# Designing a nanobody against a DUF6894 protein

The target is a DUF6894 domain-containing protein from Methylobacterium.

Target sequence: MTARVYRFHCTDGHVAIIDTLGVRVPSETQLWAFAEQAARLAMERVGRGLDWSDWIVDVHDPRGRRALTLAFKDVRAVVPAPLAA

Starting nanobody (numbered sequentially, like the target, rather than by an antibody scheme): QVQLVESGGGLVQAGGSLKVSCAASGRTVSLYDMAWFRQAPGKEREFVSGIKVTGRTYYADSVKGRFTISRDNTKNTVSLQMDSLKPEDTAVYYCAAGNPFYPFSYDPSDYDYWGQGTQVTVSS

This is the structural model for those sequences.
Amino acid sequence: MTARVYRFHCTDGHVAIIDTLGVRVPSETQLWAFAEQAARLAMERVGRGLDWSDWIVDVHDPRGRRALTLAFKDVRAVVPAPLAA
Amino acid sequence: QVQLVESGGGLVQAGGSLKVSCAASGRTVSLYDMAWFRQAPGKEREFVSGIKVTGRTYYADSVKGRFTISRDNTKNTVSLQMDSLKPEDTAVYYCAAGNPFYPFSYDPSDYDYWGQGTQVTVSS
């Protein structure tokens, strides 16, 4: 019963991608990883070649309080899963 | 609740340097845009410098090249290094925090949280 629904909005201050449904996050320790995935999905859907340097993920808890910001420039690279040997 | 406390103000001779710091509660510096404003007697509060959550910095034209804003997310502090100080820099310096969802703002009315201020006096 510790899972909560967080909202993962993306914005550069001028344009926004609003998370209207939210995402269930099992533990607060996972917020960073979920925020990274939100940033990756935004870049994939809109265009990875665009200038994302001013973009953030603005994460809000169920009460609407800010829980995390993540700059897109700080998103870690996805390590490809190794193929079975 | 966001709480901001400025420190490091004082009396300094013209041409001197001073560093003011803003200690923030919780994780405020990593969650909000941060700015310094100042207010001299009989004048309106005016923008001095700021830093967005992304790390991008902003300066009023009157302080560019003399003042440097920095932040430390580990210590949850924002600092303003003030070099080549002039008597017209005399003011109470305020730390403020604003919503990073919107464009960076130079307008005091766009900031939700304020410190009590620290006095900087530059003698000629």

All structures and binding outcomes here are computer predictions, not measurements.

## 1. Phe101→Glu

The first substitution is Phe101→Glu, and predicted binding worsens sharply. In the starting design, this CDR3 phenylalanine rests against the target's Thr11, Ala16, Ile18 and Asp58. With glutamate, the nanobody can no longer be placed reliably on the target. A likely reason is that a broad, nonpolar ring gives way to a negative charge, which suits neither the hydrophobic side chains nor the acidic Asp58.

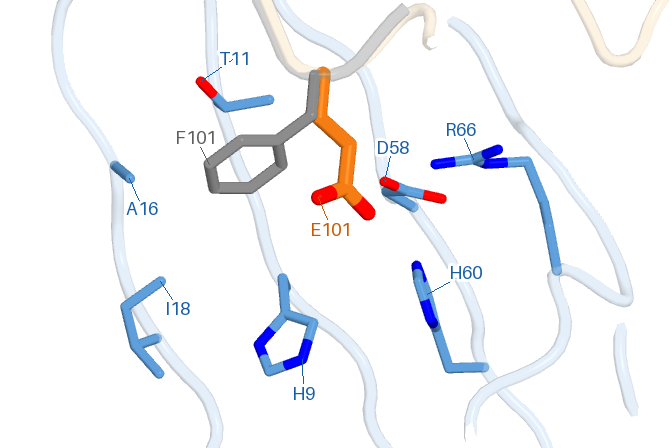
Phe101→Glu laid onto the earlier pose near target Thr11, Ala16, Ile18 and Asp58, with the old side chain gray, the new one orange and target residues blue. Throughout, dashed lines are the polar contacts of just the one model drawn; a bond that most other predictions lack is treated as absent in the text.

## 2. Phe101→Lys

Versus the working design, still the starting sequence, the Phe101→Lys mutant is predicted to be a far weaker binder. Lysine could in principle pair with the target's Asp58, yet no dependable binding mode emerges. Since both charges fare badly, the loss of the ring's packing against target Ala16 and Ile18 probably matters more than the sign of the charge.

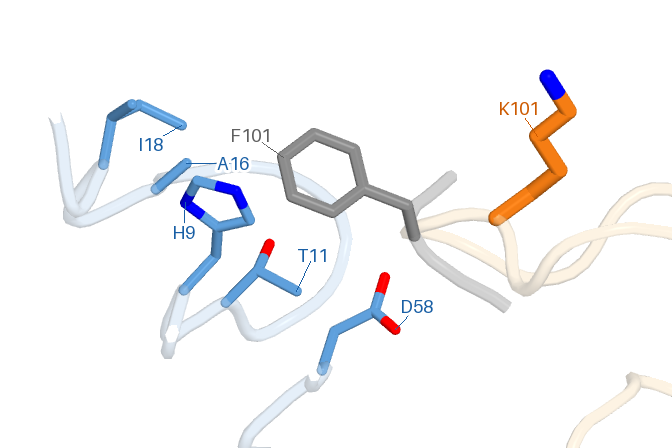
Phe101→Lys laid onto the earlier pose, with target Thr11, Ala16, Ile18 and Asp58.

## 3. Leu31→Ile

With Leu31→Ile, the nanobody's predicted hold on the target is looser. Leu31, in CDR1, lies against the target's Arg66 and Leu68, whereas the mutant's position is uncertain. Isoleucine is just as large and similarly hydrophobic, but it branches closer to the backbone. This suggests that the contact depends on shape as well as on nonpolar character.

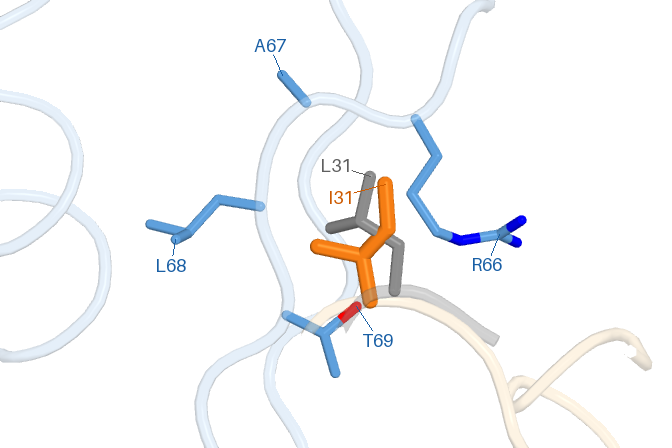
Leu31→Ile beside target residues Arg66 to Thr69.

## 4. Pro100→Lys

Modeled next is Pro100→Lys, which appears to impair binding. The CDR3 proline sits against the target's Ile56 and Arg66, and the lysine mutant finds no well-defined pose. Proline offers a compact nonpolar surface and restricts the backbone. Lysine gives up both features, and it may also bring an unwelcome positive charge toward Arg66.

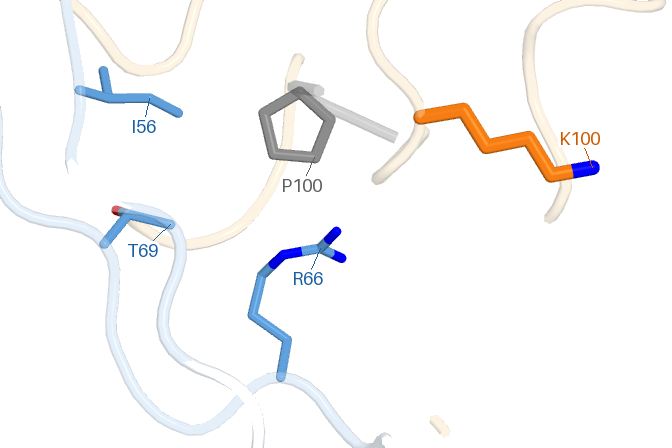
Pro100→Lys laid onto the earlier pose, with target Ile56, Arg66 and Thr69.

## 5. Asn99→Thr

For Asn99→Thr, computed binding falls steeply. Asn99, in CDR3, forms a hydrogen bond with the target's Arg66, while the mutant has no trustworthy placement. Threonine can also accept a hydrogen bond, but its oxygen sits closer to the backbone on a branched side chain, and it may not reach the arginine.

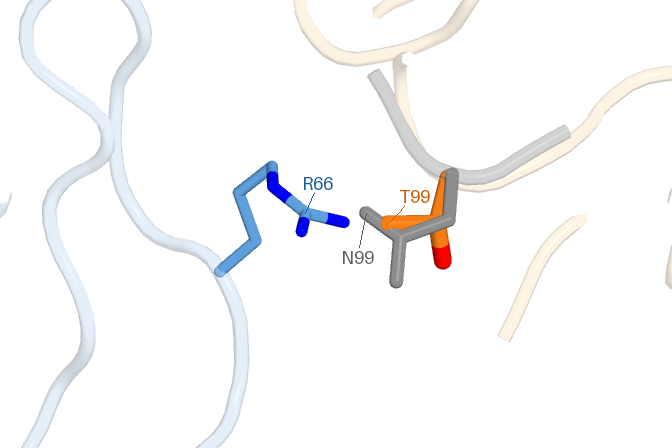
Asn99→Thr beside target Arg66.

## 6. Val53→His

Compared with the working design, the Val53→His mutant is expected to bind much more weakly. Val53, in CDR2, makes a hydrophobic contact with the target's Ile56. With histidine, the arrangement of the complex becomes unclear. The larger, more polar ring plausibly fits poorly where a small aliphatic side chain meets the target's strand.

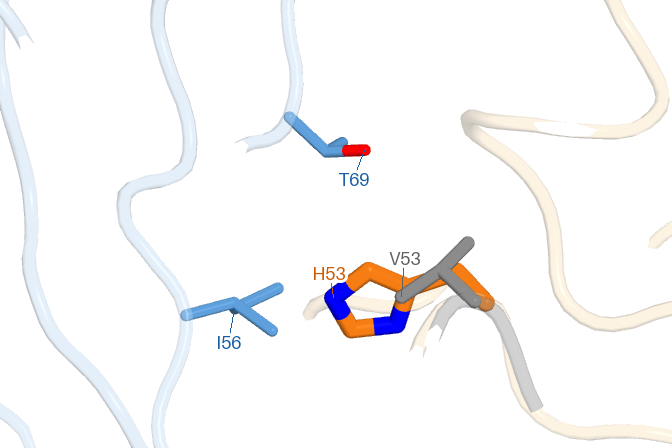
Val53→His laid onto the earlier pose, with target Ile56 and Thr69.

## 7. Asn99→Gln

Substituting Asn99→Gln makes the modeled hold on the target far looser. Glutamine keeps the amide that asparagine uses to bond with the target's Arg66, but carries it one carbon farther out, and no reliable pose results. Taken with threonine, this suggests that the side chain must present its oxygen at a particular distance from the backbone.

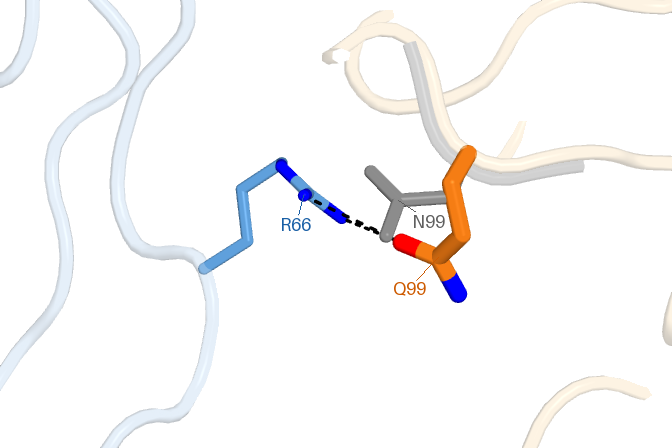
Asn99→Gln beside target Arg66.

## 8. Pro100→Ala

In the model, Pro100→Ala appears to impair binding severely. Alanine is small and uncharged, yet proline's contacts with the target's Ile56 and Arg66 give way to an uncertain placement. Lysine's bulk and charge therefore cannot be the whole explanation at this position. The proline ring itself probably matters, through its packing, its restraint of the loop, or both.

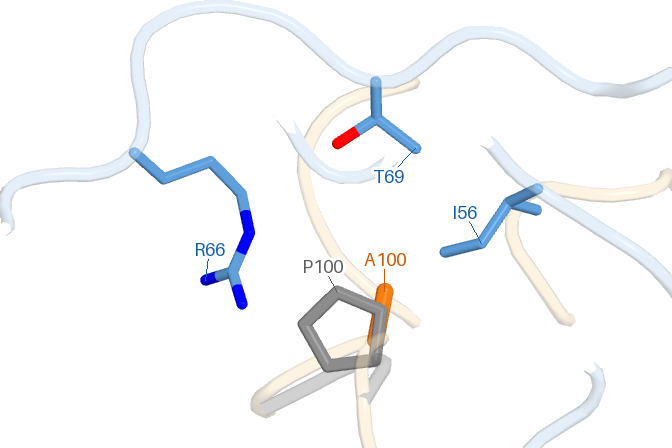
Pro100→Ala laid beside target Ile56, Arg66 and Thr69.

## 9. Phe101→Val

Under Phe101→Val, predicted binding worsens greatly, and the nanobody has no settled position. Valine is hydrophobic, but it is probably too short to span the patch that phenylalanine covers, from the target's Thr11 and Ala16 to Ile18 and Asp58. Nonpolar character alone does not seem to be enough here.

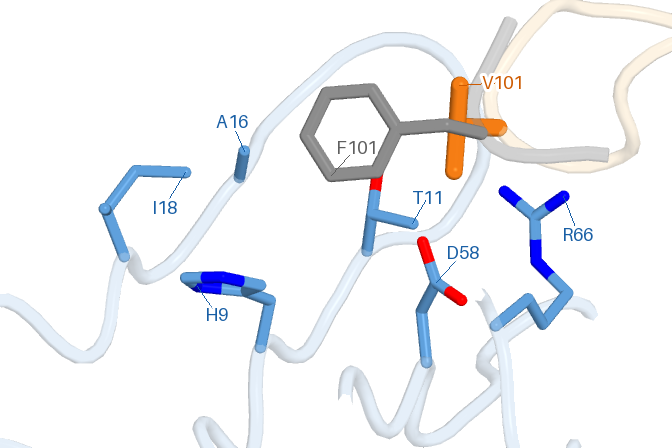
Phe101→Val among target Thr11, Ala16, Ile18 and Asp58.

## 10. Tyr102→Val

Against the working design, the Tyr102→Val mutant is predicted to be the weaker binder. Tyr102, in CDR3, only grazes the target's Gly13, yet the mutant cannot be docked with any certainty. So marginal a contact does not explain the loss. The tyrosine may instead help to shape its own loop.

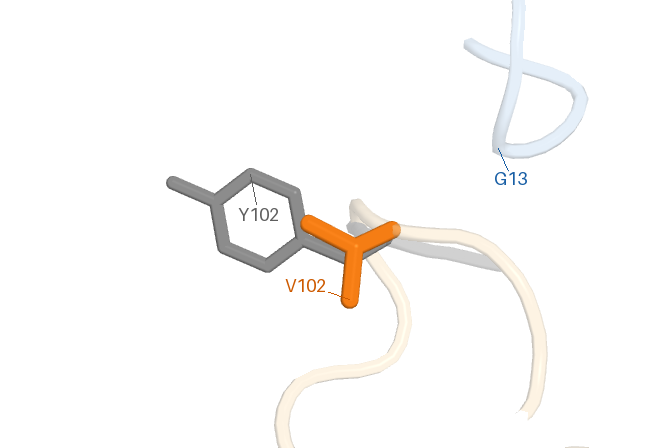
Tyr102→Val near target Gly13.

## 11. Pro103→Ala

With Pro103→Ala, the predicted hold on the target is tighter. The CDR3 proline lies against the target's Gly13 and His14. Alanine keeps these contacts and adds a hydrogen bond between its own backbone and that of Gly13. Proline lacks a backbone NH, so supplying one is a plausible source of the gain.

Elsewhere, the nanobody's Thr54 comes to rest on target Ala71, and the backbone of its Phe101 bonds to target Thr11, suggesting a small resettling of the interface. This mutant becomes the working design.

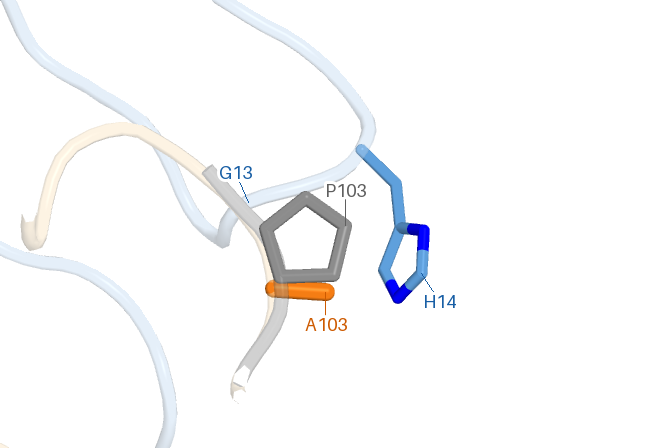
Pro103→Ala beside target Gly13 and His14.

## 12. Pro100→Asp

Modeled on the new working design, Pro100→Asp appears to impair binding heavily. Pro100 now leans on the target's Arg66, which an aspartate might be expected to attract, but the mutant yields no credible pose. Positive, neutral and negative replacements have all lost ground, which again points to a need for the proline ring.

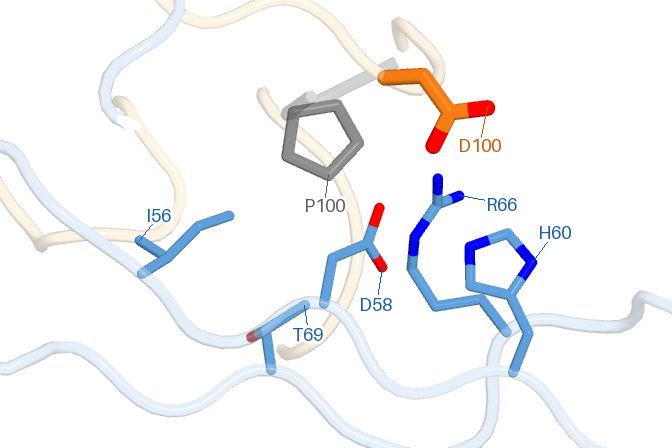
Pro100→Asp laid onto the earlier pose, with target Ile56, Asp58 and Arg66.

## 13. Asn99→Asp

For Asn99→Asp, computed binding improves. The hydrogen bond to the target's Arg66 becomes a salt bridge. Unlike threonine or glutamine, aspartate keeps nearly the same length and shape as asparagine, so it probably adds attraction without disturbing the geometry. Its charge also lies close to the target's Asp58, but the salt bridge seems to outweigh that repulsion. The working design now carries Asn99→Asp + Pro103→Ala.

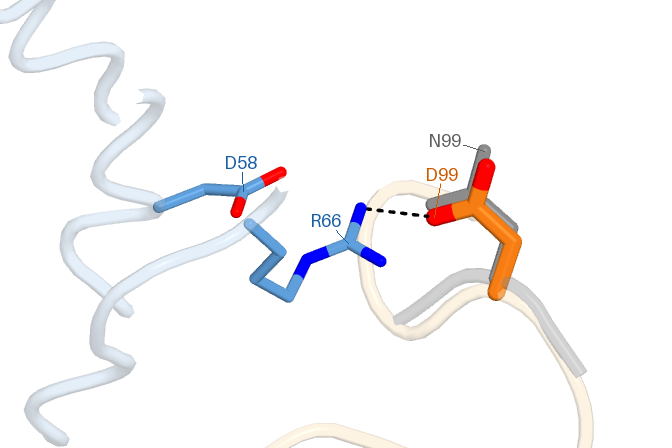
Asn99→Asp with target Asp58 and Arg66.

## 14. Val29→Ile

Versus the working design, the Val29→Ile mutant is predicted to be the stronger binder. Neither side chain at this CDR1 position makes a lasting contact with the target. However, the nanobody's nearby Arg27 gains a hydrogen bond to the backbone of target Arg66. The benefit is therefore probably indirect, with the larger side chain adjusting how CDR1 sits. Ile29 joins the working design.

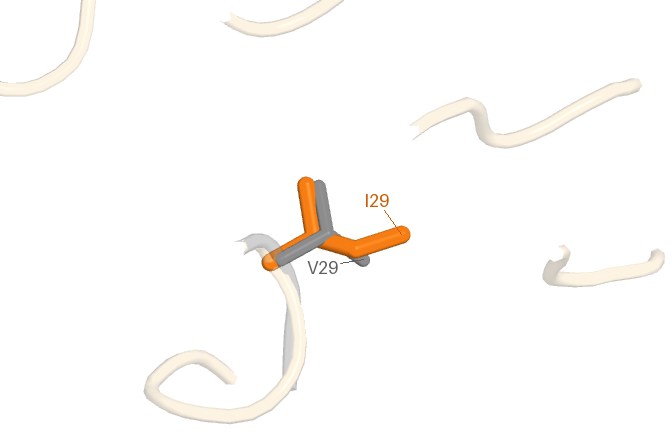
Val29→Ile, with no target residue close enough to be drawn.

## 15. Phe101→Tyr

Substituting Phe101→Tyr leaves the modeled hold on the target much looser. Tyrosine adds only a hydroxyl to the ring that lies on target Thr11, Ala16, Ile18 and Asp58, yet the pose becomes unreliable. The site may lack room for that group, or may bury it without a good partner. Together with glutamate, lysine and valine, this suggests a close fit to phenylalanine's size and nonpolar surface.

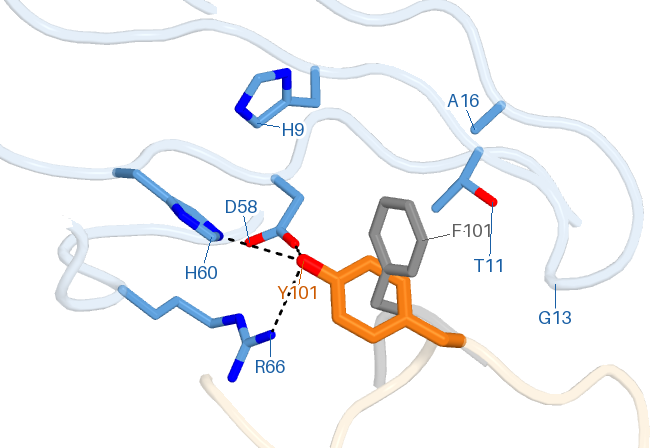
Phe101→Tyr among target Thr11, Ala16, His60 and Asp58.

## 16. Thr54→Ser

What is modeled here is Thr54→Ser, and it appears to weaken binding greatly. The nanobody's Thr54, in CDR2, rests on target Ala71 and makes a hydrogen bond from its backbone to target Lys73. Serine loses both interactions and touches the target's Asp54 instead. Threonine's methyl group may provide the packing that holds this part of the loop in place.

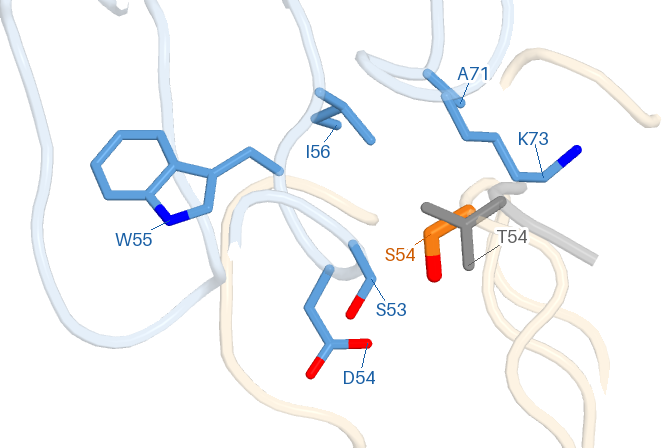
Thr54→Ser in the nanobody, with target Asp54, Ala71 and Lys73.

## What the target asks of a binder

The best design carries Val29→Ile + Asn99→Asp + Pro103→Ala. It is predicted to bind far better than the starting nanobody, and its modeled interface is well defined.

Final sequence: QVQLVESGGGLVQAGGSLKVSCAASGRTISLYDMAWFRQAPGKEREFVSGIKVTGRTYYADSVKGRFTISRDNTKNTVSLQMDSLKPEDTAVYYCAAGDPFYAFSYDPSDYDYWGQGTQVTVSS

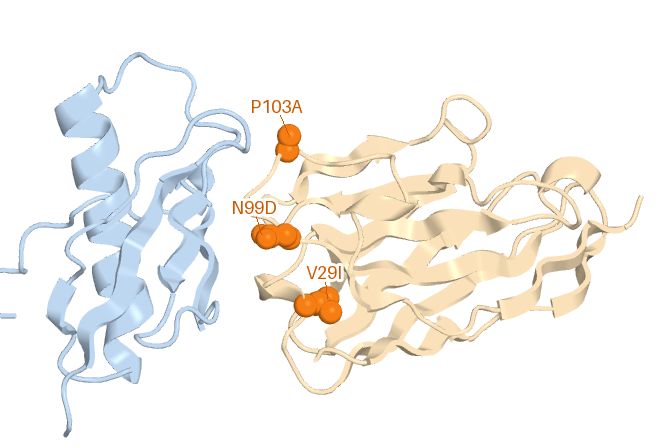
The whole final complex, with the target pale blue, the nanobody pale orange and the side chains that differ from the start as orange spheres.

In CDR3, the predictions favor a short acidic side chain at position 99 and proline at 100, both meeting the target's Arg66. They favor phenylalanine at 101, covering target Thr11, Ala16, Ile18 and Asp58, and tyrosine over valine at 102. At 103 they prefer alanine, whose backbone can bond to target Gly13.

In CDR1, the preferences are leucine at 31, against target Arg66 and Leu68, and isoleucine at 29, which seems to act indirectly. In CDR2, they are a compact valine at 53, against target Ile56, and threonine at 54, against target Ala71. The model also includes polar links from nanobody Arg27 to the backbone of target Arg66, from the nanobody's Ser30 backbone to target Thr69, and from nanobody Arg56 to target Asp54, although none of these nanobody residues is itself substituted.

The predictions argue against charge, a smaller side chain or an added hydroxyl at 101, against removing the proline at 100, and against a polar ring at 53. They also discourage changes that look conservative but alter reach or shape, such as glutamine or threonine at 99, isoleucine at 31 and serine at 54. At the contact positions, they favor keeping the existing fit while adding a well-placed hydrogen bond or salt bridge.